# Side-chain requirements for a minibinder against a *Priestia* DNA repair polymerase

The target was a nucleotidyltransferase/DNA polymerase involved in DNA repair in *Priestia*, possibly a single domain of the full protein.

Target sequence: MDYGELPNRVIICIDMKSFFASVSSVIRGLDPIKTRLAVVGDIKRSGSVVLAATPLLKKEGIKTGSRLFDVPKRKDIHVVNPSMERYIKASNYISSLVLQYVAPEDFHAYSIDELFIDATASLHLFAETPEELAHKIIHEIYRKTRLTATAGIGPNLLLAKVSLDHEAKNSPTGLAYWRYSL

The starting design was a 63-residue minibinder: PLFSPSLPDEENLERAMKMLMFMQKNGATKEQIEDAFEYFKENGLKDDVVDELREIFKKYFGF

The target site combined a hydrophobic patch (F20, L51, M84, Y87 and I88) with flanking loops carrying R45, S48, K63, R67 and D113. The binder approached it with its first and third helices. Each variant was built on the best design so far, termed the current lead, and compared with it. All structures and effects on binding were computed, not measured.

## 1. K18→R/I56→A

Bearing K18→R/I56→A, the binder was predicted to bind much less strongly. In helix 1, R18 kept the lysine's salt bridge to target D113 and added one to E114, but its packing shifted from I112 and D113 to S111. In helix 3, A56 reached only target G41, whereas isoleucine had also covered L51 and M84. Lost hydrophobic packing may have outweighed the added charge pairing, although neither substitution was tested alone.

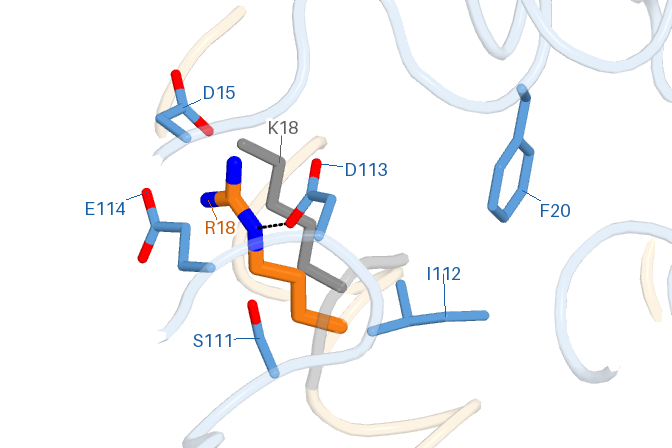
K18→R near target S111, I112, D113 and E114, with the old side chain gray, the new one orange and target residues blue. In every panel, a dashed line is a polar contact in that particular model; the text counts only contacts that most of the models share.

## 2. M19→V/E52→Y

The model suggested that M19→V/E52→Y left affinity far lower, and it gave no reliable pose. Binder M19 had made no steady target contact. E52, in helix 3, had formed a salt bridge with target R45 and hydrogen bonds to S48 and the V49 backbone. A bulky, neutral tyrosine would be unlikely to reproduce this network.

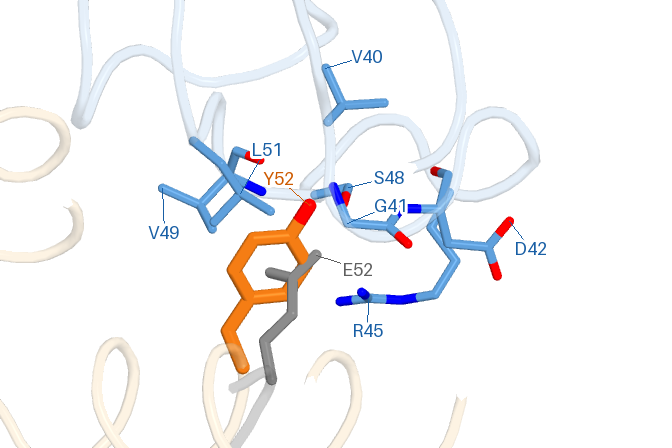
E52→Y, overlaid on the earlier pose, near target R45, S48 and V49.

## 3. E52→Y/K58→E

The E52→Y/K58→E variant probably bound far less strongly, again without a dependable pose. Binder K58 had no lasting contact with the target. Tyrosine 52 had now accompanied two different substitutions outside the interface with the same result, which pointed to it as the likely cause.

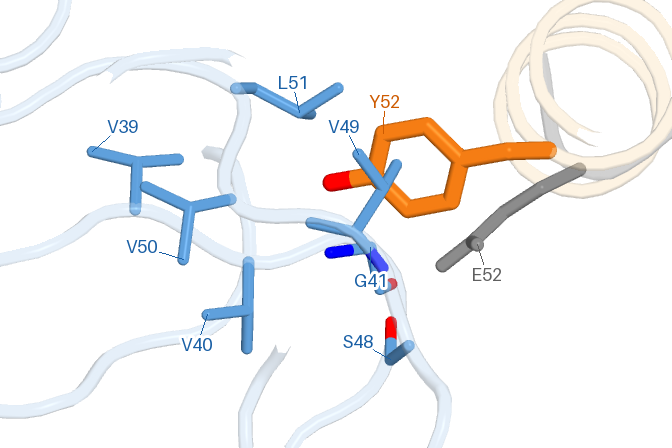
E52→Y, overlaid on the earlier pose, near target G41, S48, V49 and L51.

## 4. F22→M/F57→G

The predicted outcome of F22→M/F57→G for engagement of the target was a loss. The ring of binder F22 had lain along target A109, Y110 and S111, but methionine met only S111. G57 gave up the phenylalanine's contact with target M84, and binder K18 no longer packed against target I112 and D113. Both substitutions removed nonpolar surface, and glycine may also have loosened helix 3.

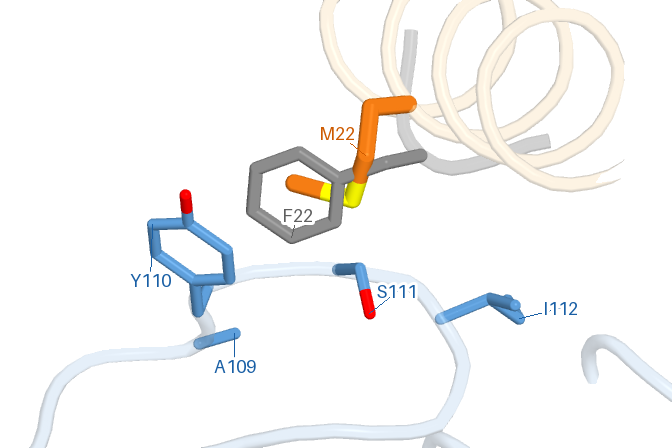
F22→M beside target A109, Y110, S111 and I112.

## 5. E10→K/F22→Y/D48→S/F61→Y

Predicted affinity for E10→K/F22→Y/D48→S/F61→Y was severely compromised, and the binder could not be placed confidently. Binder E10 had rested against target K63, where a lysine might be repelled, and serine could not replace the salt bridge from D48 to target R67. The tyrosines added hydroxyls to rings that had packed against target A109–S111 (position 22) and M84 and I88 (position 61). These effects could not be separated.

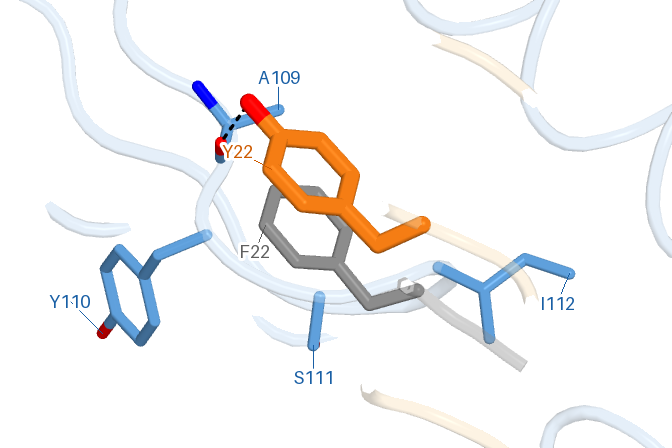
F22→Y beside target A109, Y110, S111 and I112.

## 6. F61→I

With F61→I alone, the binder was expected to bind much less strongly. Phenylalanine had bridged target M84 and I88, whereas isoleucine reached only M84. Binder I56 and F57 also lost M84, and Y60 lost its hydrogen bond to the target P82 backbone. Hydrophobicity alone therefore seemed insufficient, and the ring may have helped seat the end of helix 3.

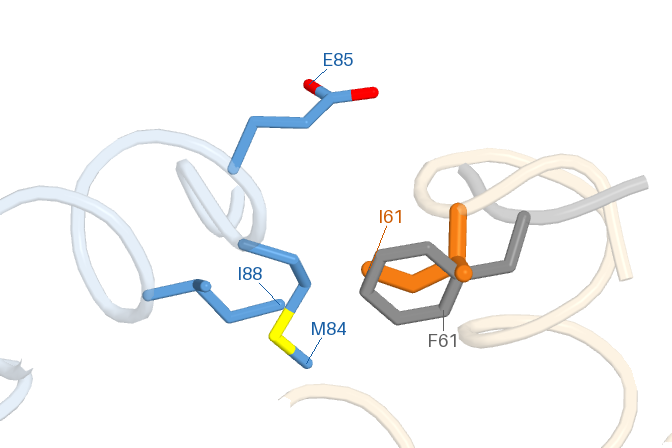
F61→I near target M84, E85 and I88.

## 7. F22→Y/V49→G/E52→Q/F57→L

The model suggested a steep fall in affinity for F22→Y/V49→G/E52→Q/F57→L and left its pose unresolved. Glutamine could still hydrogen-bond but lacked the charge with which binder E52 had paired with target R45. Glycine replaced binder V49, which had only grazed target R67, and may have destabilized helix 3. The phenylalanines facing target A109–S111 and M84 also changed, so no single cause emerged.

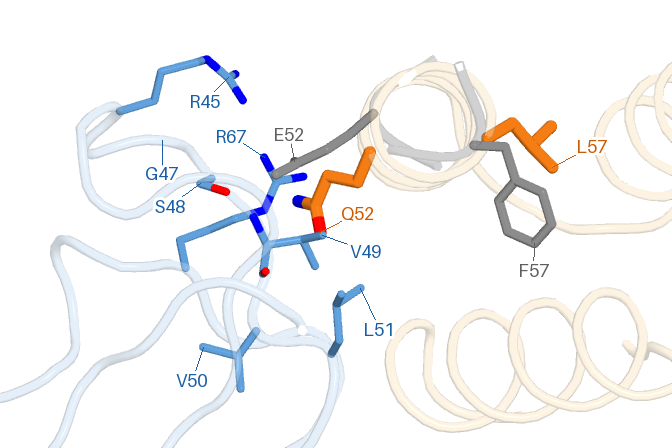
E52→Q/F57→L, overlaid on the earlier pose, with target R45, S48, V49 and L51.

## 8. M21→F/E52→M

The M21→F/E52→M variant probably bound much more weakly. M52 packed against target G41 and V49 but made none of the glutamate's polar bonds, although binder E55 took over the salt bridge to target R45. In helix 1, F21 kept target F20, M84 and I112 but lost Y87 and I88, while neighbouring M17 lost target F20 and M84. The rigid ring may have fitted this patch less well than a flexible chain.

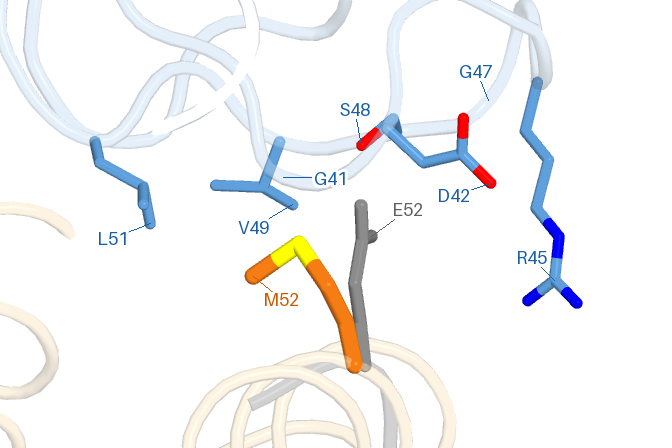
E52→M among target G41, R45, S48 and V49.

## 9. M17→F/M21→L

The computed outcome of M17→F/M21→L was an improvement in binding, and this variant became the current lead. F17 retained the methionine's contacts with target F20, L51 and M84 and extended to Y87, while L21 preserved all those of M21. Binder K18 gained target F20, though E14 lost its hydrogen bond and packing with T64. Fuller coverage of the hydrophobic patch was a plausible explanation for the pair's effect.

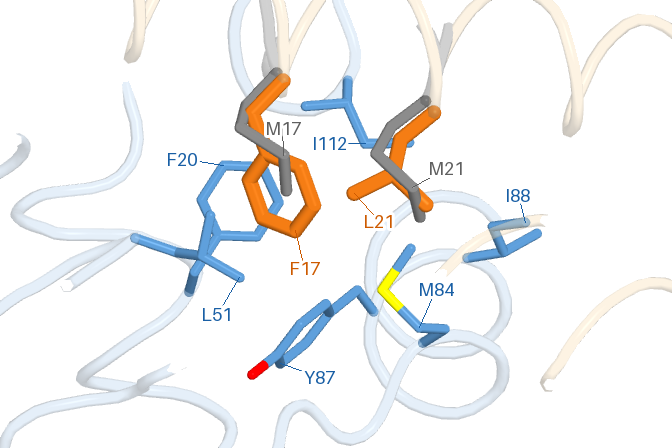
M17→F/M21→L against target F20, L51, M84, Y87, I88 and I112.

## 10. M19→Y/L21→M/D35→N/V49→M

Predicted affinity for M19→Y/L21→M/D35→N/V49→M was improved, and all four substitutions were carried forward. The restored M21 met the same target residues as leucine. Binder positions 19 and 35 (helix 2) had no steady contacts before or after, and M49 only brushed target V49, G65 and R67. Binder F17 lost target Y87, and Y60 lost its hydrogen bond to P82. The contacts did not explain the gain.

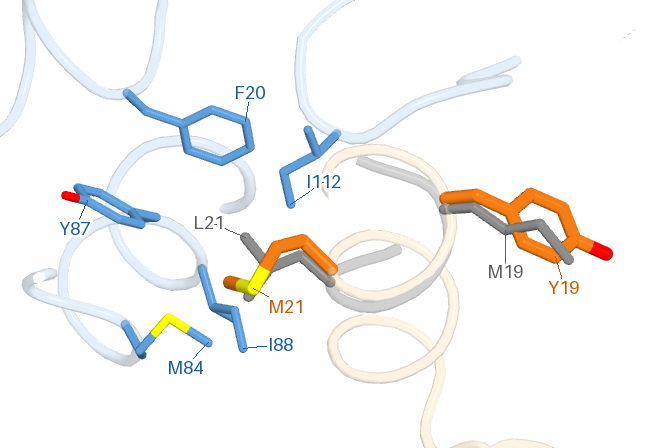
L21→M/M19→Y, with target F20, M84, Y87, I88 and I112.

## 11. M21→L/I56→V

Bearing M21→L/I56→V, the binder was predicted to bind with essentially unchanged strength, so the current lead was retained. L21 lost target M84, and V56 lost L51 while keeping G41 and M84. Meanwhile, binder F17 regained target Y87 and E52 gained a hydrogen bond to the G41 backbone. These conservative aliphatic exchanges appeared tolerable together, perhaps because neighbours compensated.

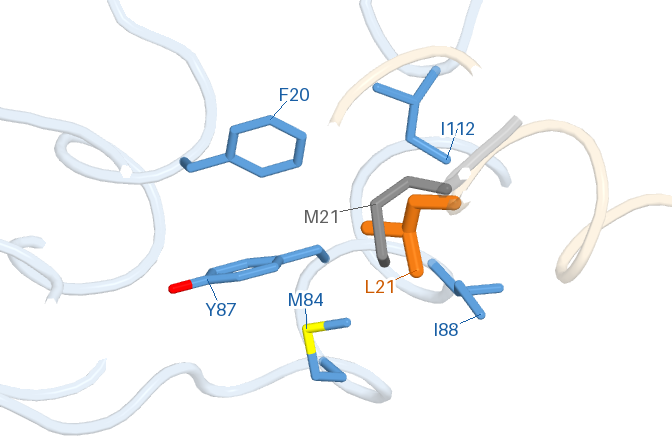
M21→L among target F20, M84, Y87, I88 and I112.

## 12. I56→H

The model suggested that I56→H left affinity far lower than before. Histidine kept target G41 and M84, hydrogen-bonded to the G41 backbone and reached P82, but it lost L51. Binder Y60 in turn lost target P82. Since V56 had also lost L51 without an evident penalty, the likelier problem was a polar ring in a space suited to a branched aliphatic group.

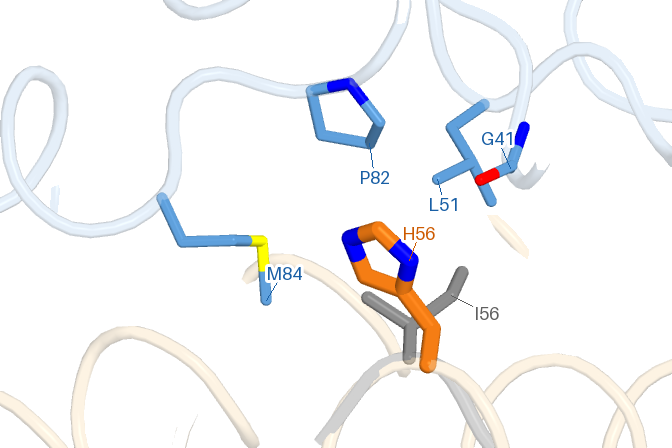
I56→H among target G41, L51, P82 and M84.

## 13. M21→L/K25→F/F57→W/Y60→W

The M21→L/K25→F/F57→W/Y60→W variant probably bound far less strongly. F25 kept target I88 and I112 but lost N92 and the lysine's hydrogen bond to S91. L21 held only target F20 and I112, and W57 lost M84, whereas W60 added F20 and L51 to its contacts with P82 and M84. Binder E10 moved from target T64 to G65 and S66, suggesting that the larger rings had shifted the binder.

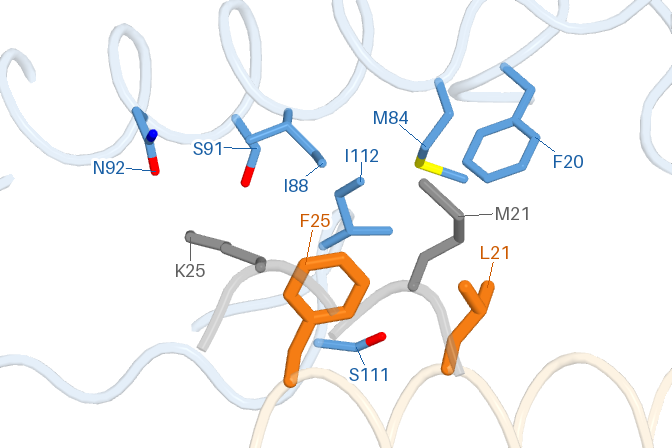
M21→L/K25→F near target F20, I88, S91, N92 and I112.

## 14. F17→M/K18→Y/M21→K/Y60→D

The modelled outcome of F17→M/K18→Y/M21→K/Y60→D was a large loss of binding, with no credible pose. M17 merely restored the starting residue, but tyrosine could not replace binder K18's salt bridge to target D113. K21 and D60 put charges where the old side chains had packed against target M84 and its neighbours, and burying them would probably be costly.

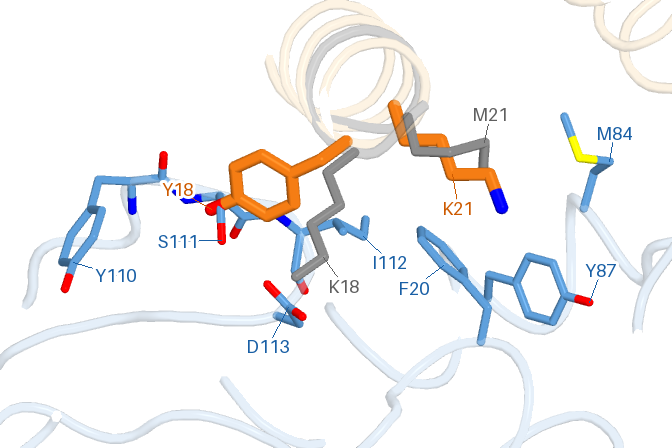
K18→Y/M21→K, overlaid on the earlier pose, near target F20, M84, Y87 and D113.

## 15. F17→Y/F22→A/F57→Y/F61→A

Predicted affinity for F17→Y/F22→A/F57→Y/F61→A was greatly compromised, and the binder's position was uncertain. The alanines removed rings that had covered target A109–S111, M84 and I88. The tyrosines introduced hydroxyls at positions that had faced target F20, L51 and M84. Lost packing and buried polarity could both have contributed.

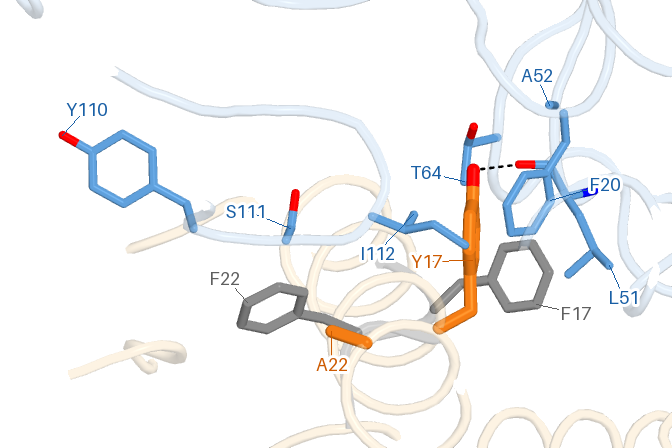
F17→Y/F22→A near target F20, L51, Y110, S111 and I112.

## 16. E10→K/K18→V

Carrying E10→K/K18→V, the binder was expected to bind far more weakly and found no well-defined pose. In the current lead, binder E10 and K18 formed salt bridges with target K63 and D113, respectively. Reversing one charge and removing the other would abolish both, plausibly leaving helix 1 poorly anchored.

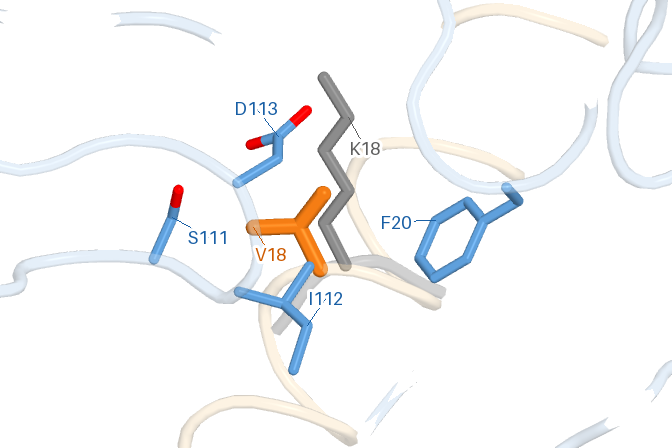
K18→V, overlaid on the earlier pose, near target F20, S111, I112 and D113.

## 17. F3→I

The model suggested that F3→I left affinity higher than before, and the substitution was kept. Position 3 lay in the binder's N-terminal loop, where neither side chain made steady contact with the target. The interface therefore offered no explanation.

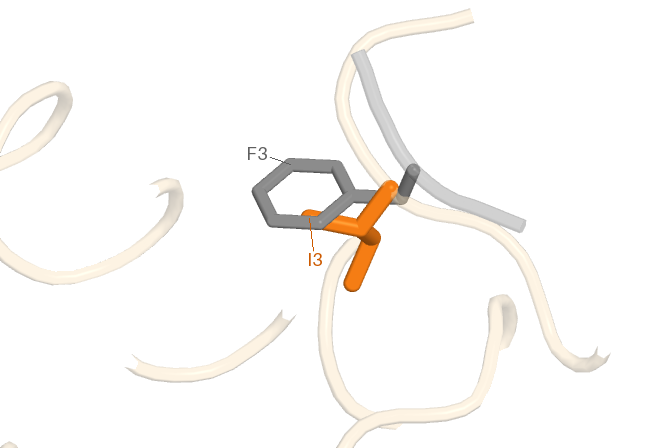
F3→I, with no target residue close enough to be drawn.

## The final design and the target's preferences

Variant 17 was the best design overall and was predicted, with a confidently modelled interface, to bind far more strongly than the starting design. It carried F3→I/M17→F/M19→Y/D35→N/V49→M.

Final sequence: PLISPSLPDEENLERAFKYLMFMQKNGATKEQIENAFEYFKENGLKDDMVDELREIFKKYFGF

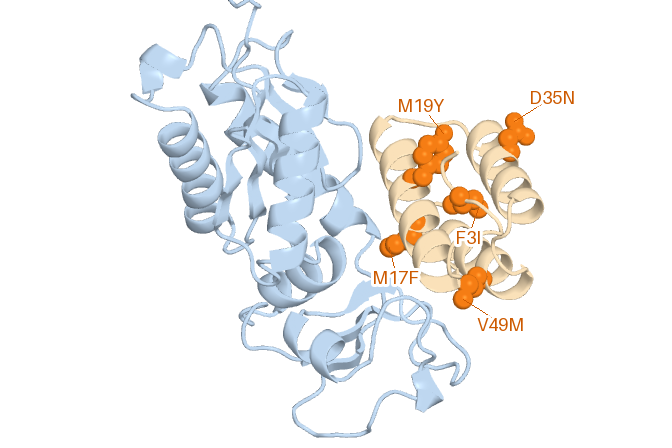
The final complex, with the target pale blue, the binder pale orange and side chains that differ from the start as orange spheres.

The predictions favored close nonpolar packing around target F20, L51, M84 and I88. On the binder, this meant phenylalanine at 17, methionine or leucine at 21, isoleucine or valine at 56, and phenylalanine at 61. The best designs also retained F57 and Y60 against target M84, and F22 along target A109–S111.

Around this core, the predictions favored complementary polar groups: binder E10 opposite target K63, K18 opposite D113, K25 hydrogen-bonded to S91, D48 opposite R67, and E52 engaging R45, S48 and the V49 backbone. Every variant that replaced E52 was predicted to bind far more weakly, though each carried other substitutions.

The most directly supported choices to avoid were histidine at binder position 56 and isoleucine at 61, each tested alone. Evidence from combined substitutions also argued against charges in the core, added bulk at 21, 57 and 60, alanine or glycine at packing positions, and removal of the peripheral salt bridges.